# Nanobody substitutions against a Thermoprotei RNA-binding protein

Target, an RNA-binding protein from Thermoprotei (possibly one domain of it): MCESKAILIKNNTEETLLNDVILLEKEGPKYVLYNIEGKKLVLSEEYTLVKIDFLKHTIFFAGHVK

Starting nanobody, numbered sequentially along the chain: QVQLQESGGGLVQAGGSLRLSCAASRSTLDNFTLNWYRQPPGMQRELVATIGSNGRTNYADSVKGRFTISRDRARNTVYLQMNSLKPEDTGVYYCNAARAYYLEGEKPDYWGQGTQVTVSS

In silico complex, binder last:
């Protein structure tokens, strides 16, 4: 029920990183996502959290802008 | 799995230029951060230049203004243009491709075999 979709925003497109995310945490400089199936996805430190849409259960990440 | 092959190394006099290439096979590099490292004789490998999947570049202080990293997405290749070379730039240069994101258990990065650069005074 509280599962979220993690999305990577690229310019004019979106890429799904992981479905059914149940935990988002930070390990040092890197975001880490865990989903209900036990998958652990590690994002490199060049990406940051930019938006959480609680209504749509969506977590958005993007790369740093110069 | 990604395979990387460096080329373009050689012997050059101080003040000269070289362009290194790193061609990838068996995968595109779209979601990778691409790096050049070097290993001077008798020293540890050090990061020289990086280009992120978003195109952002970063350089070691020792090479800023002299080296330029770039990529050609159509050719699946990353380049390092090295100008105003100095003897201290001598070493084996390695291409590295690191995933922008990965699942635990996946191989997070890949290395080429290296290409020798020797700068004589």
């Amino acid at each position: 029920m509280c599962e979220s979709k993690a999305i990577l925003i690229k310019n004019n497109t979106e890429e799904t990183l992981l479905n059914d995310v149940i935990l988002l945490e930070k390990e040092g400089p890197k975001y880490v996502l865990y989903n209900i199936e036990g998958k652990k996805l590690v994002l490199s430190e060049e990406y940051t959290l930019v938006k959480i849409d609680f209504l749509k259960h969506t977590i958005f990440f993007a790369g740093h802008v110069k | 799995q990604v395979q990387l092959q460096e080329s373009g190394g050689g012997l050059v006099q101080a003040g000269g230029s070289l362009r290194l290439s790193c061609a990838a096979s068996r995968s595109t590099l779209d979601n990778f951060t691409l790096n050049w490292y070097r290993q001077p004789p008798g020293m540890q490998r050090e990061l020289v230049a990086t280009i992120g999947s978003n195109g952002r570049t970063n350089y070691a202080d020792s090479v800023k203004g002299r080296f330029t990293i770039s990529r050609d997405r159509a050719r699946n290749t990353v380049y390092l243009q090295m100008n105003s070379l100095k003897p201290e730039d001598t070493g084996v240069y390695y291409c590295n491709a690191a995933r922008a994101y990965y699942l635990e258990g996946e191989k997070p990065d890949y290395w080429g075999q290296g290409t020798q650069v020797t700068v004589s005074s």

All structures and binding changes reported here were predicted by computation, not measured.

## R99H

Arg99, in the binder's CDR3, only grazed target Ser44. With R99H, predicted binding was about level with the baseline, at this point the starting design, which was kept. His99 made no persistent contact. Elsewhere, binder Asn54 gained a backbone hydrogen bond to target Glu46, while binder Tyr101 lost packing against target Glu15 and Leu41. Arginine's charge appeared dispensable here.

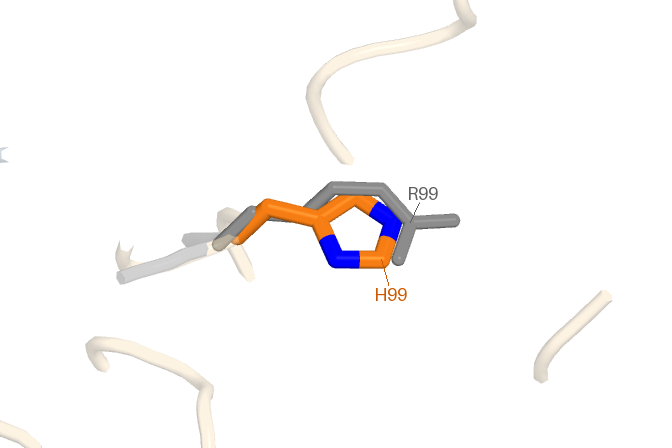
R99H, with no target residue near enough to draw; close-ups show the old side chain in gray, the new one in orange and target residues in blue. Here and below, any dashes link polar atoms that lie close in one sampled model; some don't hold up in repeat predictions, and the text doesn't count them.

## L103W

Leu103 in CDR3 rested against target Leu41. The sequence containing L103W was predicted to bind more tightly and became the baseline. Trp103 kept the contact with Leu41 and also reached target Leu18, Lys39 and Lys40. Lysines have long hydrocarbon stems, so together with the leucines they probably offered a greasy surface that the broad indole ring covered better than leucine could.

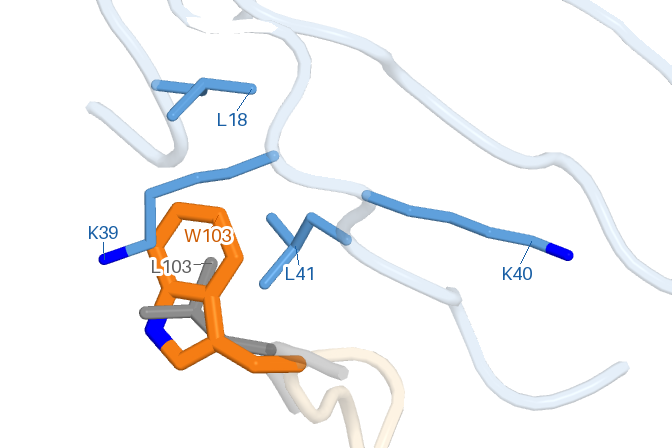
L103W with target Leu18, Lys39, Lys40 and Leu41.

## N31L and Y102D

Asn31 in CDR1 brushed target Lys10. Tyr102 in CDR3 hydrogen-bonded to target Lys30, lay against target Val42 and paired with its backbone. The N31L/Y102D variant was expected to bind far less strongly, and was dropped. It could not be placed reliably on the target. Losing the ring over Val42 was a plausible cause, but the substitutions were not tested separately.

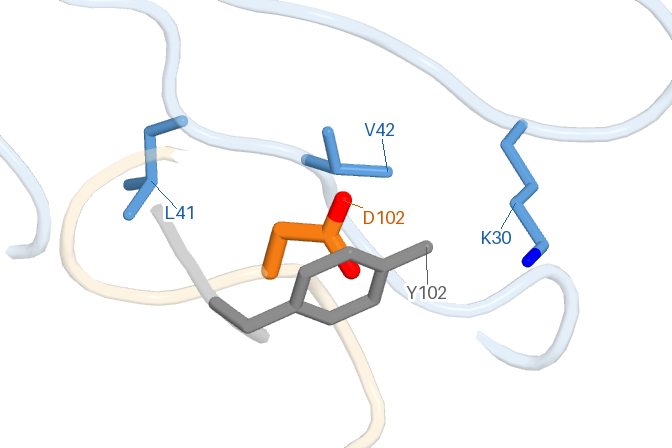
Y102D, with the mutant laid onto the baseline pose, beside target Lys30, Leu41 and Val42.

## T33Y

Thr33 in CDR1 hydrogen-bonded to target Glu46. Modelling T33Y suggested essentially unchanged binding, so the baseline stood. Tyr33 leaned against target Ser44 and Glu46, and binder Ser53 gained a backbone hydrogen bond to Glu46. These gains may have offset the loss of threonine's bond.

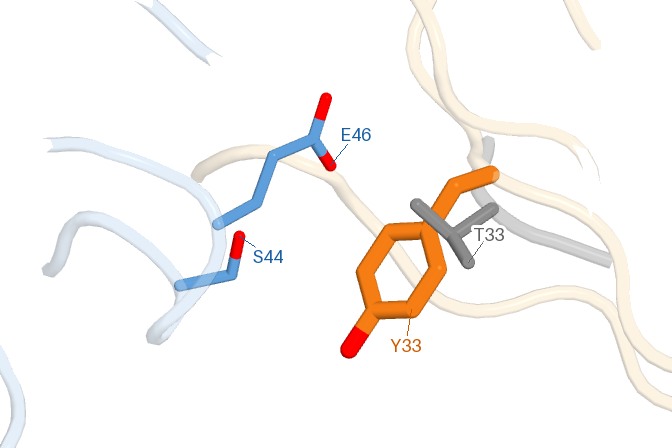
T33Y with target Ser44 and Glu46.

## G52L and N54T

Neither Gly52 nor Asn54, both in CDR2, had a lasting target contact in the baseline. With G52L and N54T on the binder, predicted binding went up, and both were carried forward. Leu52 settled against target Glu46 and Gly63, while Thr54 touched target Lys10 and made a backbone hydrogen bond to target Asn11. Leucine probably filled space that glycine had left empty, although the gain belonged to the pair.

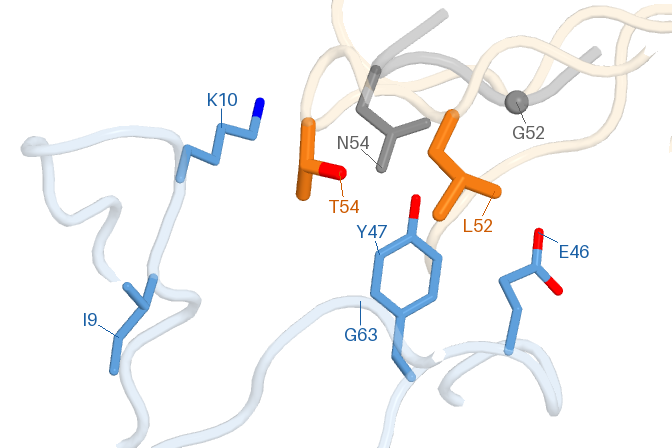
G52L and N54T with target Ile9, Lys10, Glu46, Tyr47 and Gly63.

## Y101A

Tyr101 in CDR3 hydrogen-bonded to target Glu15 and lay across Glu15, Leu17, Leu41 and Leu43. The sequence containing Y101A was predicted to bind more loosely and was set aside. Ala101 reached only Leu41. A methyl group was probably too small to cover this leucine patch, and nothing replaced the lost contacts.

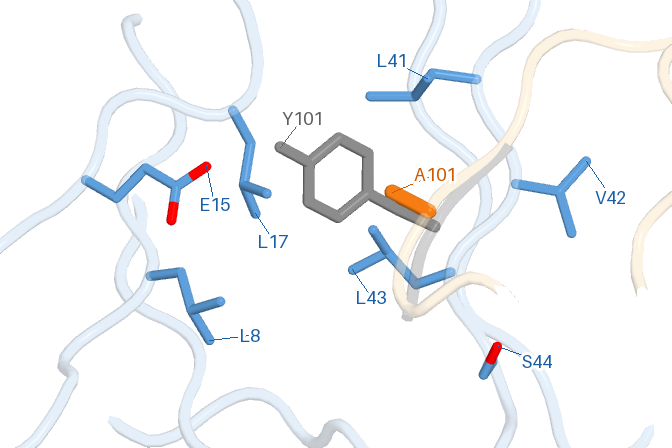
Y101A with target residues including Glu15, Leu17, Leu41 and Leu43.

## Y102F and W103R

Binder Tyr102 engaged target Lys30 and Val42, and Trp103 covered target Leu18 and Lys39 through Leu41. The Y102F/W103R variant was predicted to bind much less strongly, and was not kept. No dependable binding geometry emerged. Phenylalanine lacked the hydroxyl for bonding to Lys30, and arginine would have brought positive charge close to the target's lysines; either could have contributed.

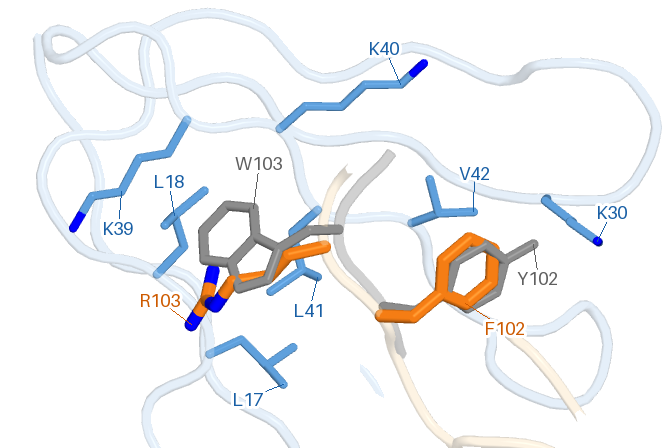
Y102F and W103R with target residues including Leu18, Lys30, Lys39, Lys40 and Val42.

## R99S

Binder Arg99 still made only glancing contact with target Ser44. Modelling R99S suggested poorer binding, and arginine stayed. Ser99 grazed the same residue, and binder Asn58 gained a hydrogen bond to the backbone of target Lys66. The contacts did not explain the decline. Since histidine had been tolerated, a larger side chain may have helped support CDR3.

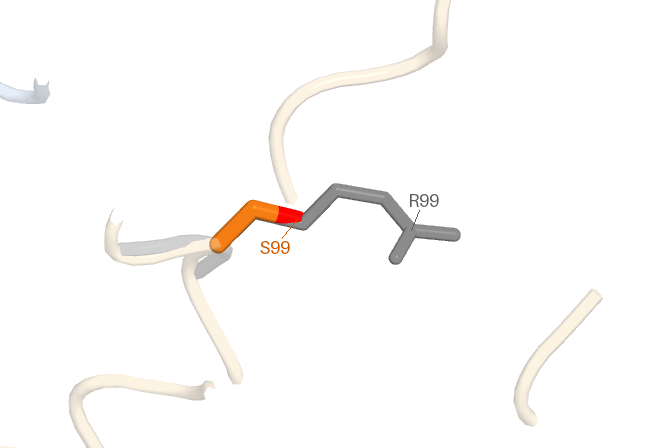
R99S, with no target residue close enough to draw.

## W103E

Binder Trp103 spanned target Leu18, Lys39, Lys40 and Leu41. W103E brought predicted binding below the baseline and was discarded. Glu103 touched only Lys39, forming a salt bridge with it, and binder Thr33 lost its hydrogen bond to target Glu46. An exposed ion pair apparently could not repay the loss of broad hydrophobic coverage.

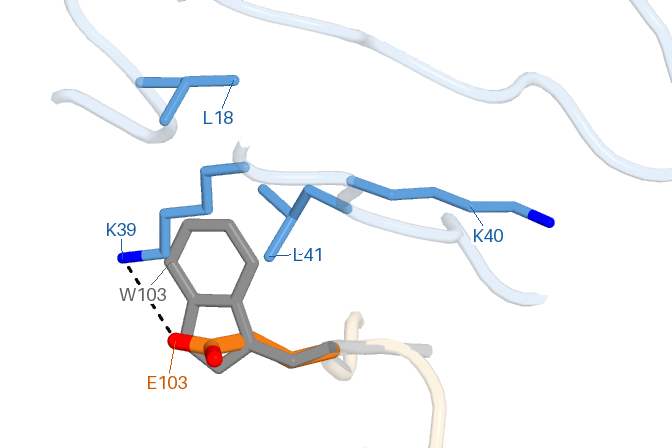
W103E with target Leu18, Lys39, Lys40 and Leu41.

## A100Y

Ala100 in CDR3 used its backbone to hydrogen-bond with target Ser44 and sat against target Tyr47. The sequence containing A100Y was predicted to bind far more loosely, leaving the baseline in place. Tyr100 kept alanine's contacts, but other binder residues suffered: Leu52 came away from target Glu46, Ser53 lost its hydrogen bond to Tyr47, and Tyr101 lost packing against target Glu15. The large, rigid ring may have pushed its neighbours out of position.

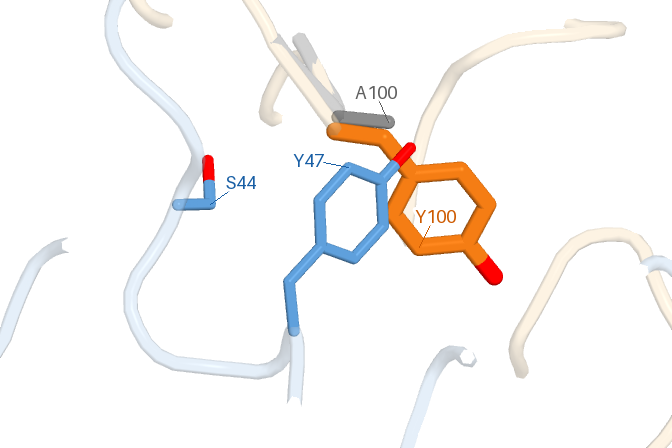
A100Y with target Ser44 and Tyr47.

## S53N and Y101F

Ser53 in CDR2 hydrogen-bonded to target Tyr47 through both backbone and side chain. Binder Tyr101 bonded to target Glu15 and covered the adjacent leucines. The S53N/Y101F variant was predicted to bind less strongly, and was not adopted. Asn53 kept a bond to Tyr47 but lost the backbone one. Phe101 stayed on target Leu17, Leu41 and Leu43 but, lacking a hydroxyl, let go of Glu15. Either polar loss could have mattered.

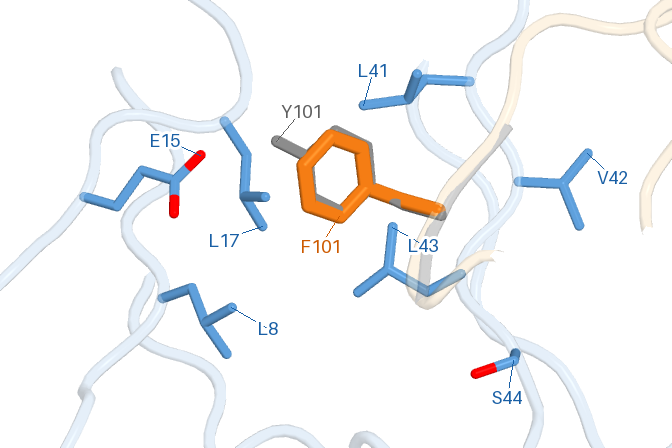
Y101F with target residues including Glu15, Leu17, Leu41 and Leu43.

## Y102I

Binder Tyr102 combined a hydrogen bond to target Lys30 with packing and backbone pairing at target Val42. Modelling Y102I suggested much poorer binding, so tyrosine was retained. The mutant found no reliable position on the target. This single substitution showed that Tyr102 mattered in its own right. Isoleucine is hydrophobic and suits strands, so the missing features were probably the flat ring, its hydroxyl or both.

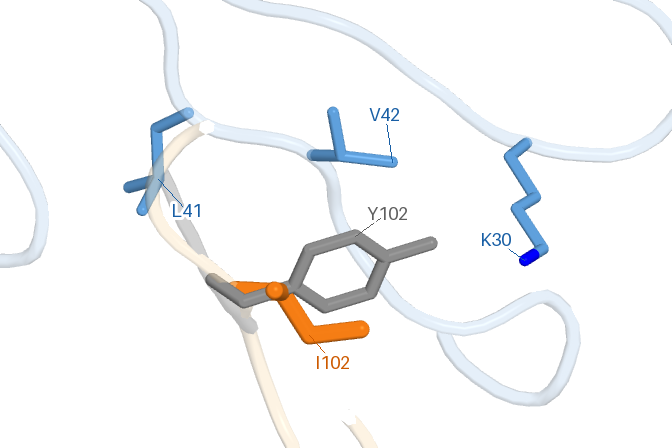
Y102I with target Lys30, Leu41 and Val42.

## L29I, N31G, Y101E and W103F

In CDR1, Leu29 had no regular target contact and Asn31 hydrogen-bonded to target Lys10. In CDR3, Tyr101 held target Glu15 and nearby leucines, and Trp103 covered target Leu18 and Lys39 through Leu41. With all four substitutions, predicted binding fell, and the baseline was kept.

Neither Ile29 nor Gly31 engaged the target. Glu101 touched Leu41 and Leu43 and bonded to target Tyr47, but sat near the like charge of Glu15. Phe103 missed Lys40. Binder Ser53 also lost a bond to Tyr47, and Thr54 left Lys10. Repulsion and reduced coverage were both plausible causes.

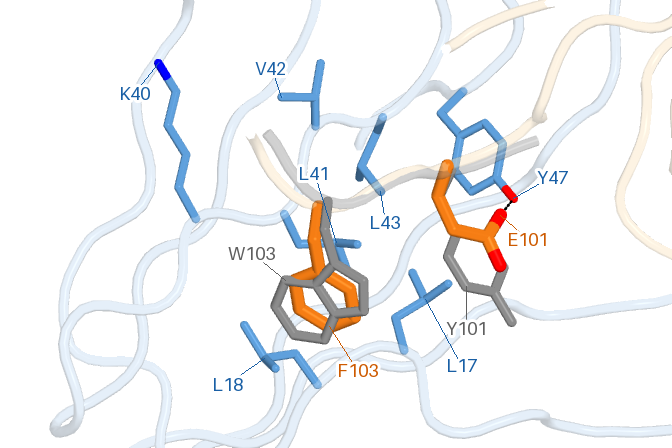
Y101E and W103F with target residues including Leu18, Lys40, Leu41, Leu43 and Tyr47.

## T28S, N31K, A100L and Y101T

Thr28 in CDR1 made no lasting contact, and binder Asn31 bonded to target Lys10. In CDR3, Ala100 met target Ser44 and Tyr47, while Tyr101 engaged target Glu15, Leu17, Leu41 and Leu43. The sequence containing these four substitutions was predicted to bind more tightly and became the baseline.

The pose shifted. Ser28 remained uninvolved, but Lys31 formed a salt bridge with Glu15. Leu100 kept its backbone pairing with Ser44 and nestled against Ser44, Glu46 and Tyr47 of the target, while Thr101 touched Leu41 and Leu43. Binder Ser53 switched its hydrogen bonding from Tyr47 to Glu46, and Thr54 left Lys10. Lysine may have taken over tyrosine's role at Glu15, and flexible leucine may have fitted at position 100 where a ring had not. No substitution could be credited alone.

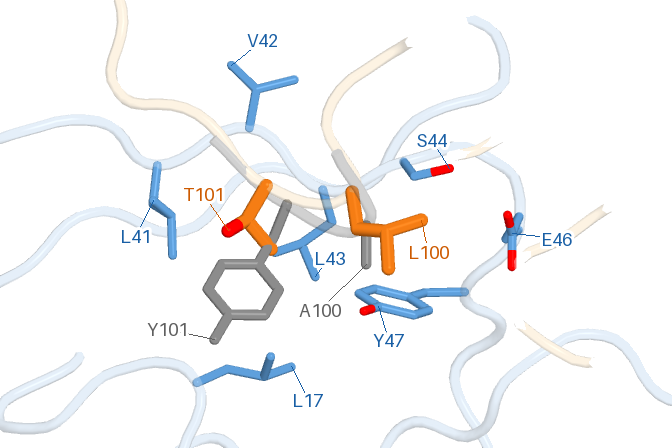
A100L and Y101T with target residues including Leu41, Leu43, Ser44, Glu46 and Tyr47.

## R99P

Binder Arg99 again only skimmed target Ser44. The R99P variant was expected to bind less strongly, and was dropped. Pro99 also skimmed Ser44, but binder Tyr102 lost its hydrogen bond to target Lys30. Proline's constrained backbone may have altered CDR3, consistent with an indirect, supporting role for position 99.

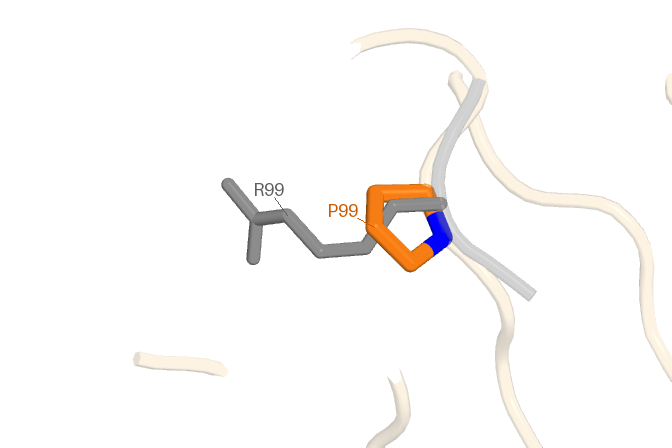
R99P, with no target residue within drawing range.

## T33K, L52N, L100H and Y102W

Binder Thr33 bonded to target Glu46, and Leu52 rested on target Glu46 and His64. Leu100 lay against target Ser44, Glu46 and Tyr47, while Tyr102 held target Lys30 and Val42. Modelling the four substitutions together suggested far poorer binding, and none was kept. No trustworthy complex was obtained, so individual effects were unclear, although the result resembled earlier replacements of Tyr102.

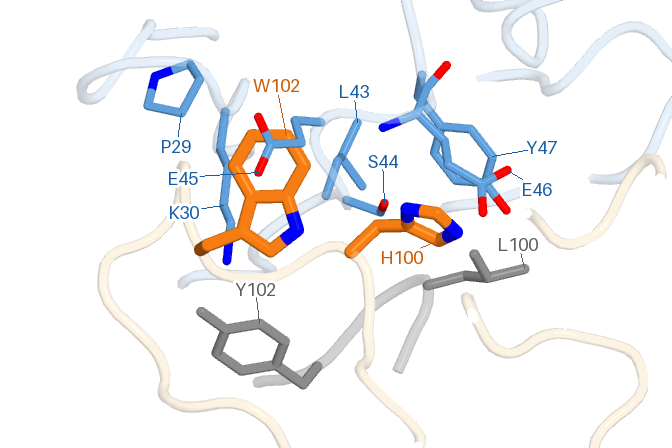
L100H and Y102W, with the mutant laid onto the baseline pose, near target Lys30, Ser44, Glu46 and Tyr47.

## S53H and T54L

Binder Ser53 hydrogen-bonded to target Glu46 through backbone and side chain. Thr54 touched target Gly63 and bonded to the backbone of target His64. S53H with T54L put predicted binding far below the baseline, which stood. His53 merely brushed target Lys10 and Glu46, and Leu54 made no stable contact. Binder Thr101 picked up target Tyr47, while Leu100 lost packing against target Ser44. Small hydroxyl-bearing residues probably suited this polar surface better than the bulkier pair.

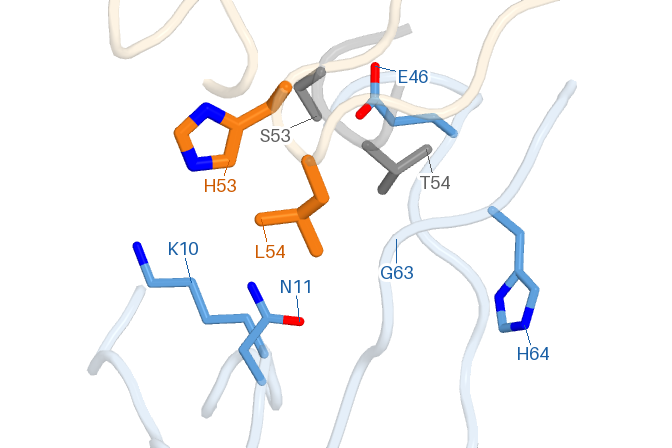
S53H and T54L with target Lys10, Asn11, Glu46, Gly63 and His64.

## K31D, L52G, T101Y and W103L

Binder Lys31 paired with target Glu15, and Leu52 touched target Glu46 and His64. Thr101 met target Leu41 and Leu43, while Trp103 covered target Leu18 and Lys39 through Leu41. The sequence containing these substitutions was predicted to bind much more loosely and was discarded.

Asp31 formed a salt bridge with target Lys10 instead, and Tyr101 regained Glu15 and target Leu17. However, Gly52 hardly reached Glu46, and Leu103 touched only Leu41. Binder Leu100 gained a backbone bond to target Ser44 but lost packing against Ser44 and Glu46. The lost coverage probably outweighed the new bonds, in line with the earlier gain from L103W.

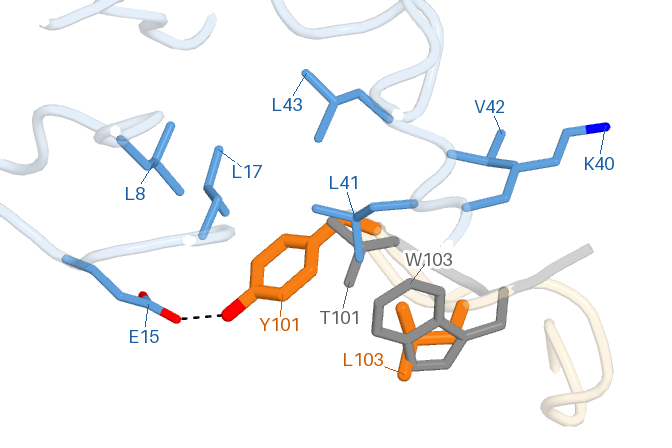
T101Y and W103L with target residues including Glu15, Leu17, Lys40, Leu41 and Leu43.

## L52Y, S53T, Y102F and E104S

In CDR2, Leu52 contacted target Glu46 and His64, and Ser53 bonded to Glu46. In CDR3, Tyr102 held target Lys30 and Val42, while Glu104 met target Lys40 through packing, backbone pairing and a salt bridge. The variant with all four substitutions was predicted to bind far less strongly, and was not retained.

Tyr52 lost His64, Thr53 lost the backbone bond to Glu46, and binder Leu100 came away from Glu46. Phe102 and Ser104 kept their packing and backbone pairing but gave up the bond to Lys30 and the salt bridge to Lys40, respectively. Backbone pairing was apparently insufficient without the surrounding side-chain contacts.

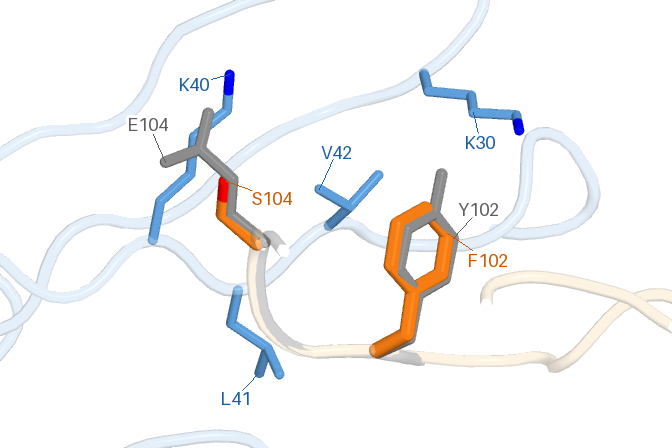
Y102F and E104S with target Lys30, Lys40, Leu41 and Val42.

## The resulting design and what the target wants

The best design carried T28S, N31K, G52L, N54T, A100L, Y101T and L103W. It was predicted to bind far better than the start, with moderate confidence in the modelled interface.

Final sequence: QVQLQESGGGLVQAGGSLRLSCAASRSSLDKFTLNWYRQPPGMQRELVATILSTGRTNYADSVKGRFTISRDRARNTVYLQMNSLKPEDTGVYYCNAARLTYWEGEKPDYWGQGTQVTVSS

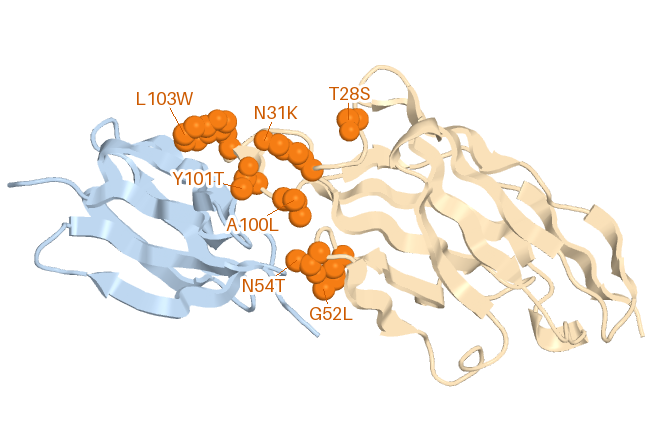
The whole final complex, with the target in pale blue, the binder in pale orange and side chains that differ from the start as orange spheres.

The predictions favored a CDR3 running alongside the target's strand, with the backbones of binder residues 100, 102 and 104 paired to target Ser44, Val42 and Lys40. The clearest side-chain preferences were tyrosine at 102, lying on Val42 and bonding to target Lys30, and tryptophan at 103, covering target Leu18, Leu41 and the neighbouring lysines. Glu104 added a salt bridge to Lys40, though it was never varied alone.

With support only from combined substitutions, the models also favored leucine at binder positions 52 and 100, around target Glu46, and small hydroxyl-bearing residues at 53 and 54, bonding to Glu46 and the backbone of target His64. Position 101 appeared to need contact with target Leu41 and Leu43. Threonine served there when binder Lys31 engaged target Glu15. Position 33 accepted threonine or tyrosine.

The predictions argued against replacing Tyr102, trading Trp103 for a smaller or charged residue, and placing tyrosine at 100, alanine at 101, or serine or proline at 99. An acidic residue at 101, near Glu15, and bulky residues at 53 and 54 also looked unfavorable, although these were tried only in combination.